Target sequence: MPILSMSRIVWALRKHTDPSGELIKSDDVRPRSNYRRLNEVAMPWIMAERCISVAVVDDDESVRRALARLLRSESIEVTGFGSGTEFLEGFSSIELHCVILDLHMPNLDGFDVLRHFARLRYRCPVIVMTGHDSTKARAESFALGAVKYLAKPFDAELLVTMIRQIAADGEARS

Starting minibinder sequence: MTRAERRRRLRRGRRRMRRVLRSMPPTDEISSGEIRELILIIFGEPTPEPYAAADEALAEYEARRAAA

A model of the two together, with the target as the first chain:
Amino acid sequence: MPILSMSRIVWALRKHTDPSGELIKSDDVRPRSNYRRLNEVAMPWIMAERCISVAVVDDDESVRRALARLLRSESIEVTGFGSGTEFLEGFSSIELHCVILDLHMPNLDGFDVLRHFARLRYRCPVIVMTGHDSTKARAESFALGAVKYLAKPFDAELLVTMIRQIAADGEARS
Amino acid sequence: MTRAERRRRLRRGRRRMRRVLRSMPPTDEISSGEIRELILIIFGEPTPEPYAAADEALAEYEARRAAA
Repeated sequence: MPILSMSRIVWALRKHTDPSGELIKSDDVRPRSNYRRLNEVAMPWIMAERCISVAVVDDDESVRRALARLLRSESIEVTGFGSGTEFLEGFSSIELHCVILDLHMPNLDGFDVLRHFARLRYRCPVIVMTGHDSTKARAESFALGAVKYLAKPFDAELLVTMIRQIAADGEARS
Repeated sequence: MTRAERRRRLRRGRRRMRRVLRSMPPTDEISSGEIRELILIIFGEPTPEPYAAADEALAEYEARRAAA
């Protein structure tokens, strides 16, 4: 289905009755990302069933916003959380393919988040990303169940590839 | 890293930076701190070359904002 040929059945049907489907028409003059010729729409799309969803957990707003812009430019949905507490309160209401988690946050840090996930047996893959790399931090992250560990700075292509591979592996298992 | 490998990384980063900035509506604001973080994330190097490689994309974005 994916191929999407765009047509995606379901999606196509929604598209011409949906207000956003109306927008696809492009009577508007500057439809670019909004109208995605390809798709349109919303993506319902595309969409959705192929849309990777990621949480970014980092107390630095500039980092969260920069990551969100990078990932959204790759058609990855991003939900940002400014603290470990905020994340633990909100994560279960979202279907996530993976979590990008900063280790060093005030109050409830990334290790606390990893421990909480281990206690819950929560299976969403976690990529740890930290500006304070150390052998101890790396070892502890993996021991607590992280699937990848990235020290800042790192290559954006590596991150995007890693996210896509993680999402593909999760789909194959389900 | 060889000079050829460095040039290739800079070209990839320039394409990536341009892609990100072109996806942003011109009314959206991006702070200098956010630009700095994007450069670090996209290029991976805290050196002057990544900033220079991003210049064209940044100039395009600023021109779109000024016209809006």

The target is a response regulator receiver domain-containing protein from Mesorhizobium. Its site combines a helix face, from Ser62 to Glu74, with a neighboring stretch from Pro153 to Val160. All structures and outcomes here are computed, and none is measured in a lab.

Each step makes two replacements in the best design so far, and they carry forward only where stated.

## Step 1

Problem: Binder Arg9 grazes target Asp155, while binder Glu37 rests on target Ser62 and Val63, near Asp60. What do R9A and E37F do?

Solution: The design is predicted to bind much more tightly, and both replacements carry forward. Ala9 makes no lasting contact, but in a shifted pose Phe37 covers target Val63, Ala66 and Leu67. The ring probably suits this nonpolar patch and removes repulsion from Asp60, though R9A may contribute.

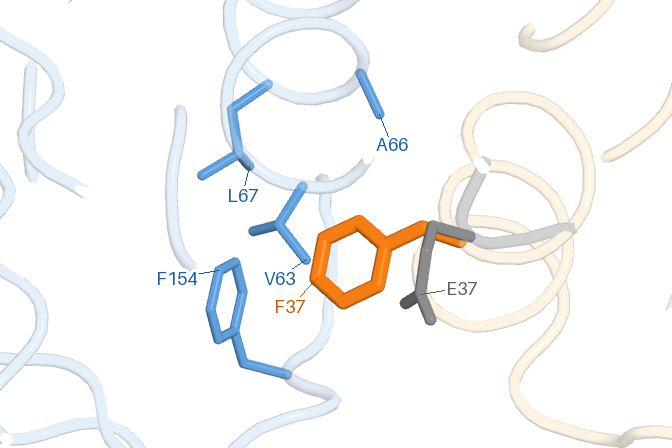
E37F beside target Val63, Ala66, Leu67 and Phe154, with the old side chain gray, the new one orange and target residues blue. These views use one predicted model apiece and draw its polar contacts as dashes; a bond that most other predictions lack is treated as absent in the text.

## Step 2

Problem: Binder Ala4 and Asp55 have no stable target contact. Do A4R and D55E matter?

Solution: Predicted binding is about the same. The pose moves, but neither new residue engages the target.

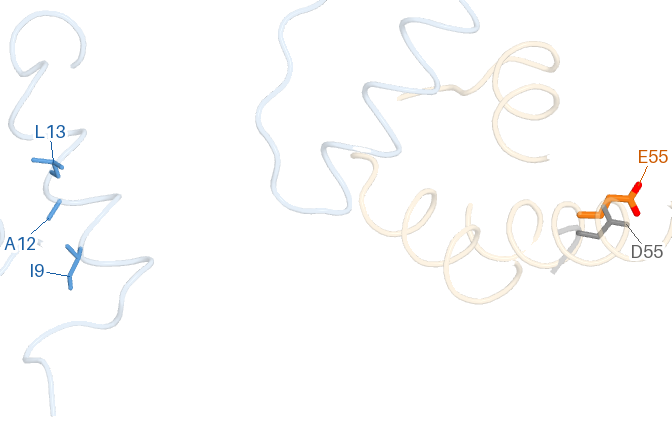
D55E with target Ile9, Ala12 and Leu13.

## Step 3

Problem: What follows from S32E and E56R, at two binder positions without a target partner?

Solution: The pair is predicted to be harmless. Both new charges remain outside the interface, which may explain the tolerance.

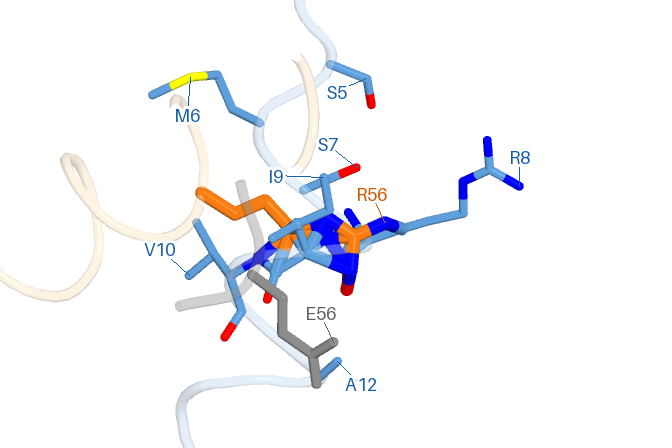
E56R with target residues including Arg8 and Ile9.

## Step 4

Problem: Binder Glu34 touches target Ser62 and forms salt bridges with Arg65 and Arg69; binder Glu56 has no partner. How do E34A and E56H fare?

Solution: This is a far poorer predicted binder, with no reliable pose. Alanine cannot pair with the arginines, and position 56 has already tolerated a change, so E34A is the likelier cause.

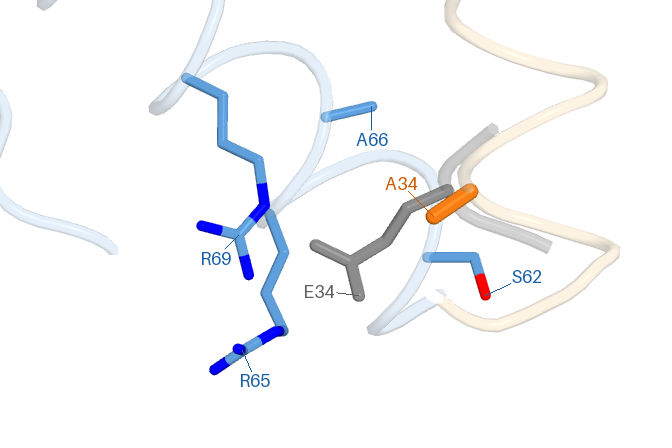
E34A on the earlier pose, with target Ser62, Arg65, Ala66 and Arg69.

## Step 5

Problem: Binder Ser32 and Ile39, in helix 2, lack lasting target contacts. What about S32E with I39L?

Solution: The predicted effect is neutral. As the pose shifts, Glu32 meets target Met6 and Leu39 meets target Ile9, while binder Val20 leaves target Ser73. Added contacts need not improve a design.

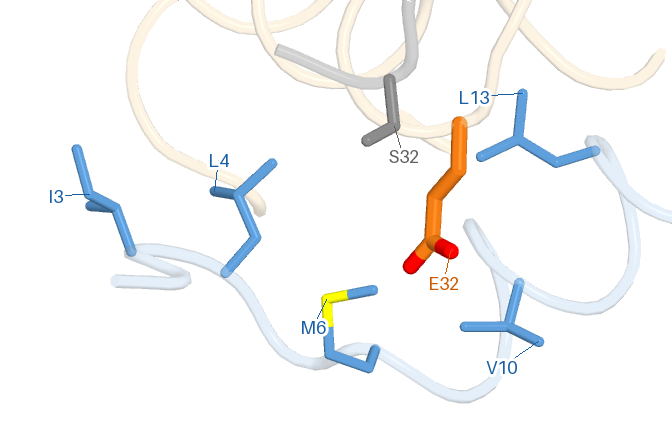
S32E with target residues including Met6, Val10 and Leu13.

## Step 6

Problem: Neither Arg36 nor Ala52 of the binder holds on to the target. What do R36E and A52T bring?

Solution: Predicted binding hardly changes. Neither new side chain finds a partner, although binder Arg16 settles against target Leu70.

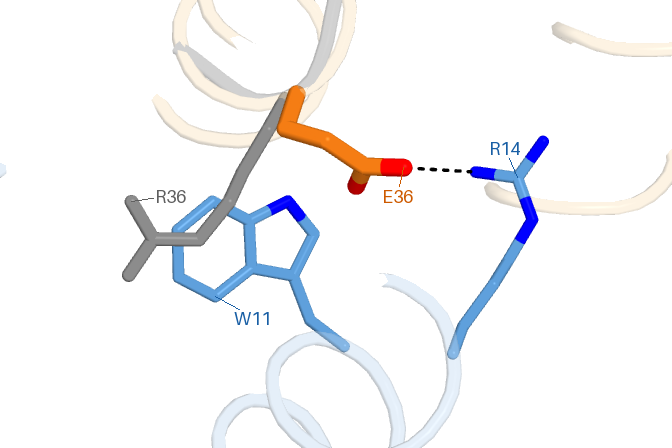
R36E with target Trp11 and Arg14.

## Step 7

Problem: Binder Arg16 forms a salt bridge with target Glu74, and binder Glu62 is off the interface. What happens with R16M and E62F?

Solution: These replacements are predicted to be harmless. Met16 lies against target Leu70, Ala156 and Glu157, while Phe62 stays free. Nonpolar packing may offset the lost bridge.

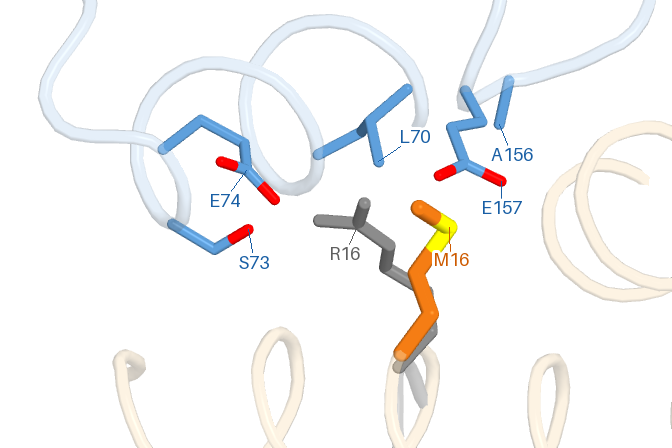
R16M with target Leu70, Glu74, Ala156 and Glu157.

## Step 8

Problem: Asp28, in a binder loop, pairs with target Arg65 and Arg69; binder Asp55 has no partner. How do D28Q and D55I compare?

Solution: The variant is predicted to bind more weakly. Gln28 offers only a hydrogen bond to Arg69, and Ile55 makes no lasting contact. Losing a negative charge beside the arginines is a plausible reason.

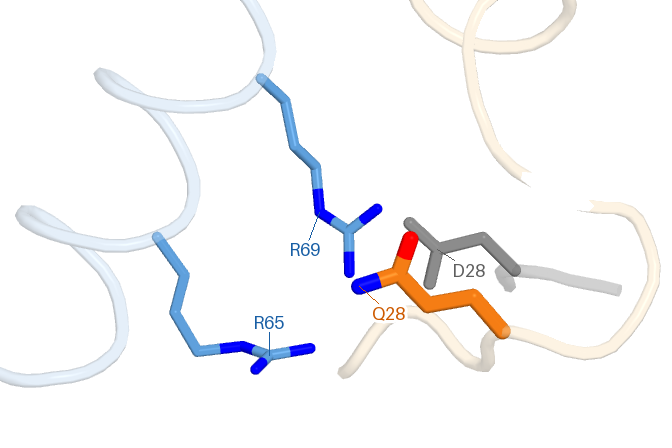
D28Q with target Arg65 and Arg69.

## Step 9

Problem: Binder Ile41 sits against target Pro153, Phe154 and Ala156, sharing a backbone hydrogen bond with the last. Binder Glu56 is unengaged. What do I41P and E56A do?

Solution: The predicted effect is strongly negative, and the binder cannot be placed with confidence. Proline lacks a backbone amide hydrogen and distorts helices, so it probably disrupts this part of helix 2.

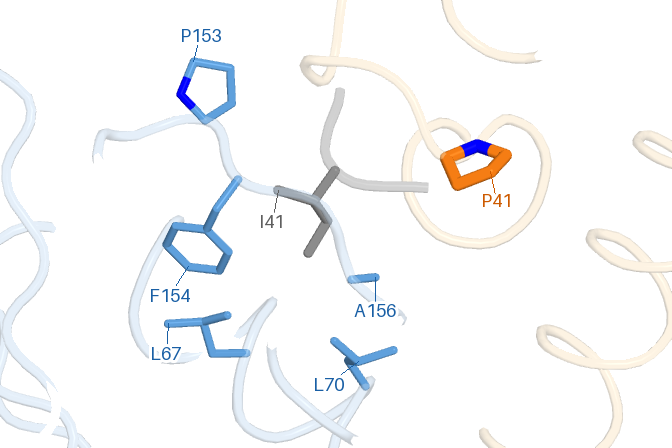
I41P on the earlier pose, with target Pro153, Phe154 and Ala156.

## Step 10

Problem: Binder Glu34 bridges target Arg65 and Arg69, and binder Leu38 rests on target Ala66. What comes of E34I and L38W?

Solution: The design is predicted to bind far more weakly. No dependable pose emerges. Isoleucine removes the charge, and tryptophan may crowd the target helix; either could be responsible.

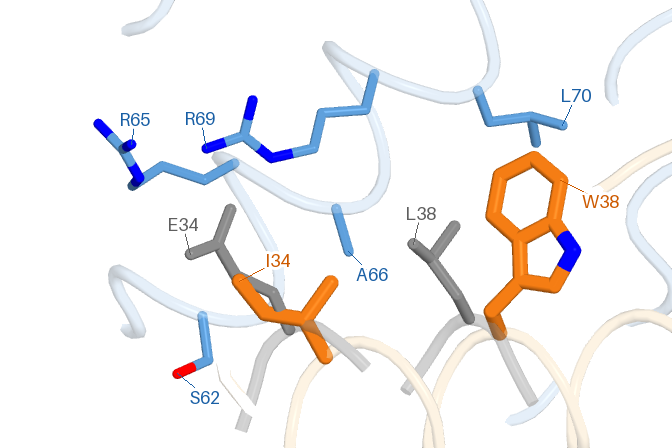
E34I and L38W on the earlier pose, with target Arg65, Ala66 and Arg69.

## Step 11

Problem: In helix 1, binder Val20 touches target Arg69, Leu70 and Ser73, while binder Arg22 has no partner. How do V20L and R22H fare?

Solution: They are predicted to be very harmful. Leu20 touches the same residues in a shifted pose, and His22 stays unengaged. The contacts do not explain the drop, though leucine's bulk might.

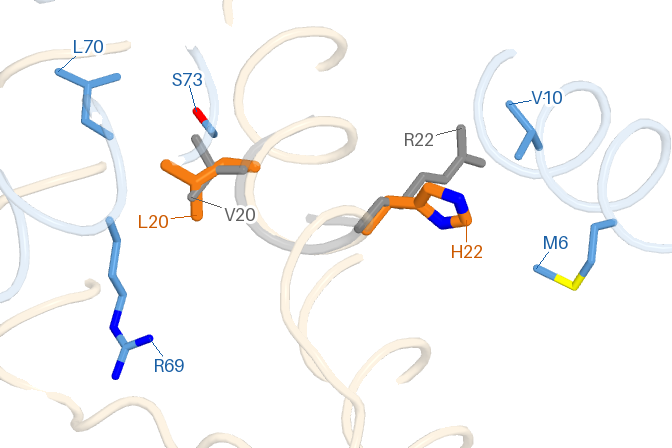
V20L and R22H with target Arg69, Leu70 and Ser73.

## Step 12

Problem: Binder Phe37 covers target Val63, Ala66 and Leu67, and binder Ile41 meets target Pro153, Phe154 and Ala156. What about F37V with I41T?

Solution: The result is a poorer predicted binder. Val37 gains target Ser62 but loses Leu67; Thr41 keeps the backbone hydrogen bond but loses Pro153. Smaller side chains probably fill this nonpolar surface less well.

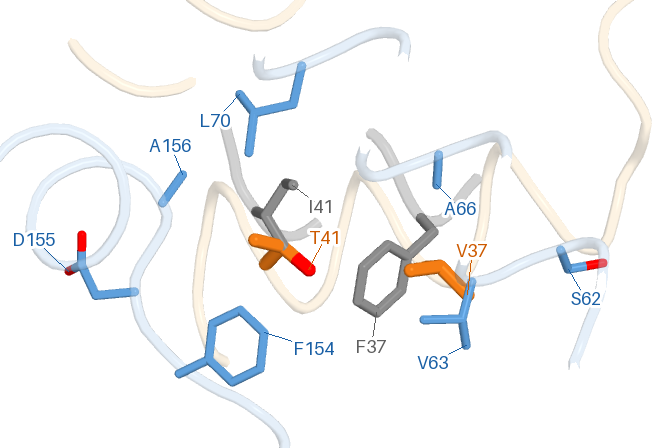
F37V and I41T with target Val63, Ala66, Phe154 and Ala156.

## Step 13

Problem: Binder Arg18 and Arg22 make no stable target contact. Do R18Q and R22I change anything?

Solution: The predicted effect is negative. The pose moves, yet neither new residue engages the target, so the contacts offer no explanation.

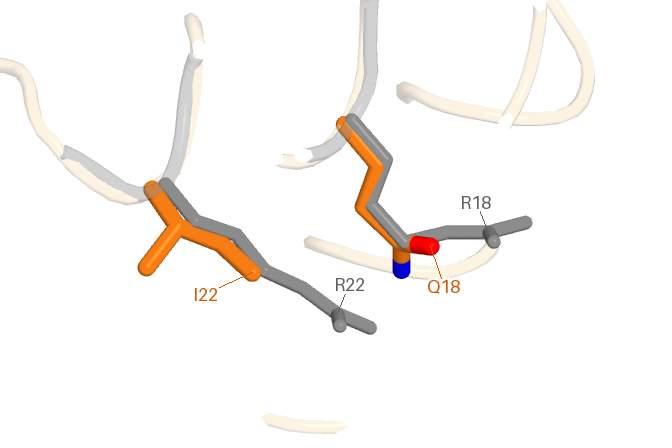
R18Q and R22I, with no target residue near enough to draw.

## Step 14

Problem: Binder Arg18 is off the interface, while loop residue Ile30 leans on target Arg69. What follows from R18L and I30Y?

Solution: This pair is predicted to be harmful. Tyr30 still touches Arg69, and Leu18 has no partner. The larger ring may displace the loop, or losing Arg18 may matter, as it might in step 13.

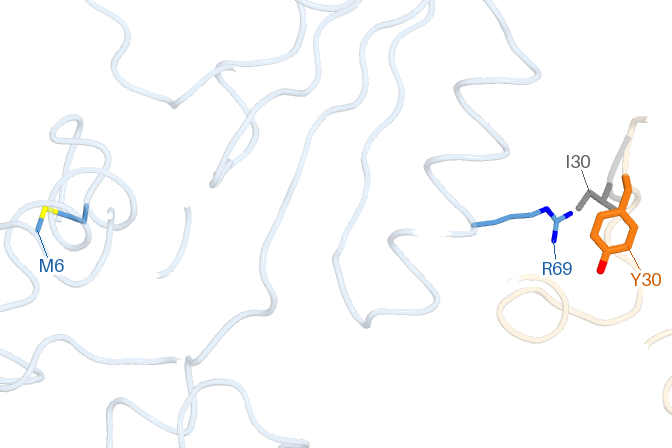
I30Y with target Met6 and Arg69.

## Step 15

Problem: Binder Ile35 has no lasting contact, whereas Phe37 lies on target Val63, Ala66 and Leu67. What do I35T and F37E do?

Solution: The design is predicted to bind much more weakly. Thr35 is unengaged, and Glu37 returns to target Ser62 and Val63, near the like charge of Asp60. This mirrors step 1 and points to position 37 in both.

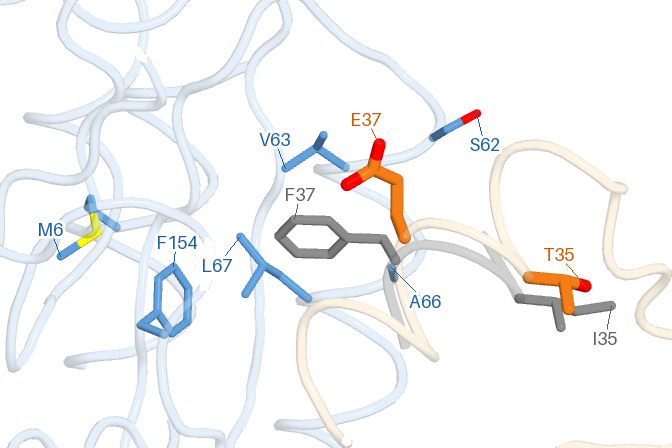
I35T and F37E with target Val63, Ala66, Leu67 and Phe154.

## Step 16

Problem: Binder Met17, in helix 1, and Ala54, in helix 3, lack stable target contacts. What happens with M17F and A54V?

Solution: This is a better predicted binder, and both replacements carry forward. Neither engages the target, but binder Arg16 now reaches target Leu70. That contact also appears without benefit in step 6, so the cause is unclear; packing within the binder is one possibility.

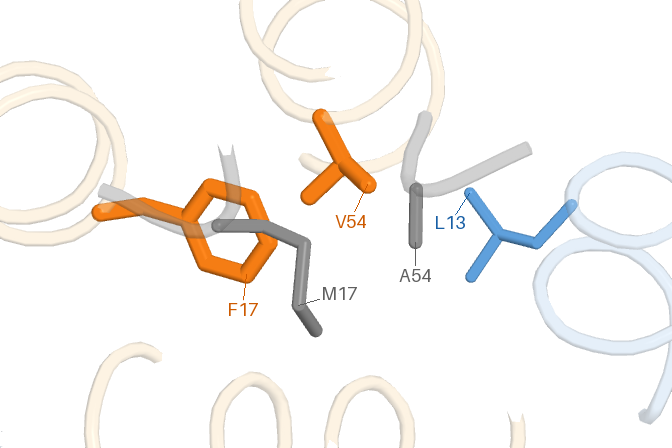
M17F and A54V with target Leu13.

## Step 17

Problem: Binder Arg36 and Pro50 have no target partner. How do R36Q and P50A fare?

Solution: They are predicted to be helpful, and both are kept. Neither makes a lasting contact, although the shifted pose brings binder Ile41 against target Pro153. Removing proline may steady helix 3, but the two effects cannot be separated.

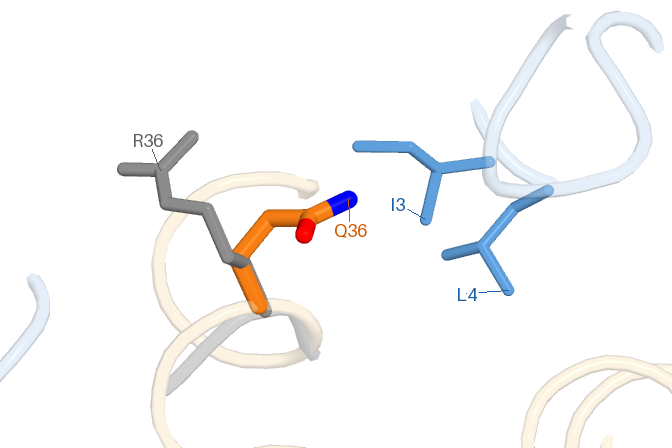
R36Q with target Ile3 and Leu4.

## Step 18

Problem: Binder Asp28 forms a salt bridge with target Arg69, and binder Glu62 is unengaged. What comes of D28W and E62K?

Solution: The variant is predicted to bind more weakly. Trp28 only brushes Arg69, and Lys62 finds no partner. As in step 8, losing the acid at position 28 is the likely cost.

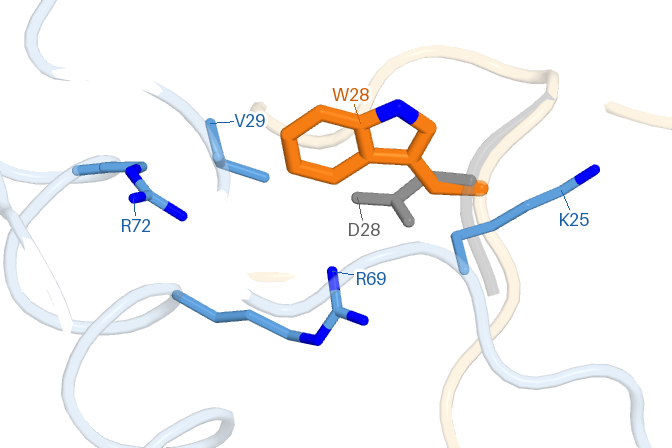
D28W with target Lys25, Val29, Arg69 and Arg72.

## What the target wants

The best design overall comes from step 17 and carries R9A, M17F, R36Q, E37F, P50A and A54V. It is predicted to bind far more tightly than the start, with a confidently modelled interface.

Final sequence: MTRAERRRALRRGRRRFRRVLRSMPPTDEISSGEIQFLILIIFGEPTPEAYAAVDEALAEYEARRAAA

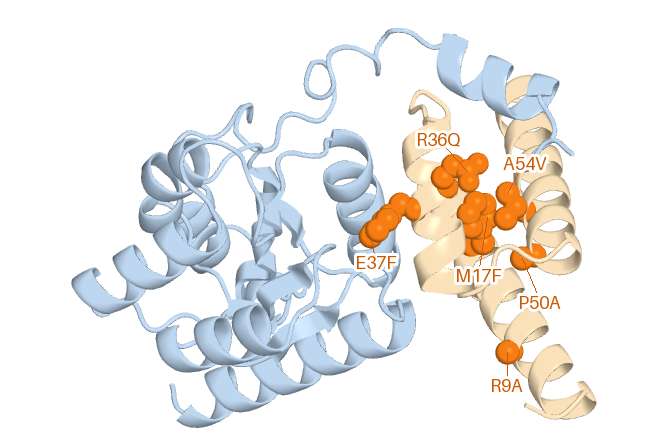
The final complex, with the target pale blue, the binder pale orange and side chains changed from the start as orange spheres.

Because replacements come in pairs, lessons about single positions are inferences. The predictions favor a nonpolar face on binder helix 2: aromatic Phe37 over target Val63, Ala66, Leu67 and Phe154; Leu38 on target Ala66; and Leu40 and Ile41 by target Pro153, with the Ile41 backbone bonded to target Ala156.

They also favor acids at binder positions 28 and 34, facing target Arg69 and Arg65. On helix 1, compact Val20 fits against target Leu70, while binder Arg16 and Arg19 pair with target Glu74, although methionine is tolerated at 16.

The predictions argue against an acid at binder position 37, proline at 41, and smaller residues at both together. Bulkier residues at 20, 30 or 38, and loss of binder Arg18 or Arg22, also merit caution, since each appears only in poorer predicted binders.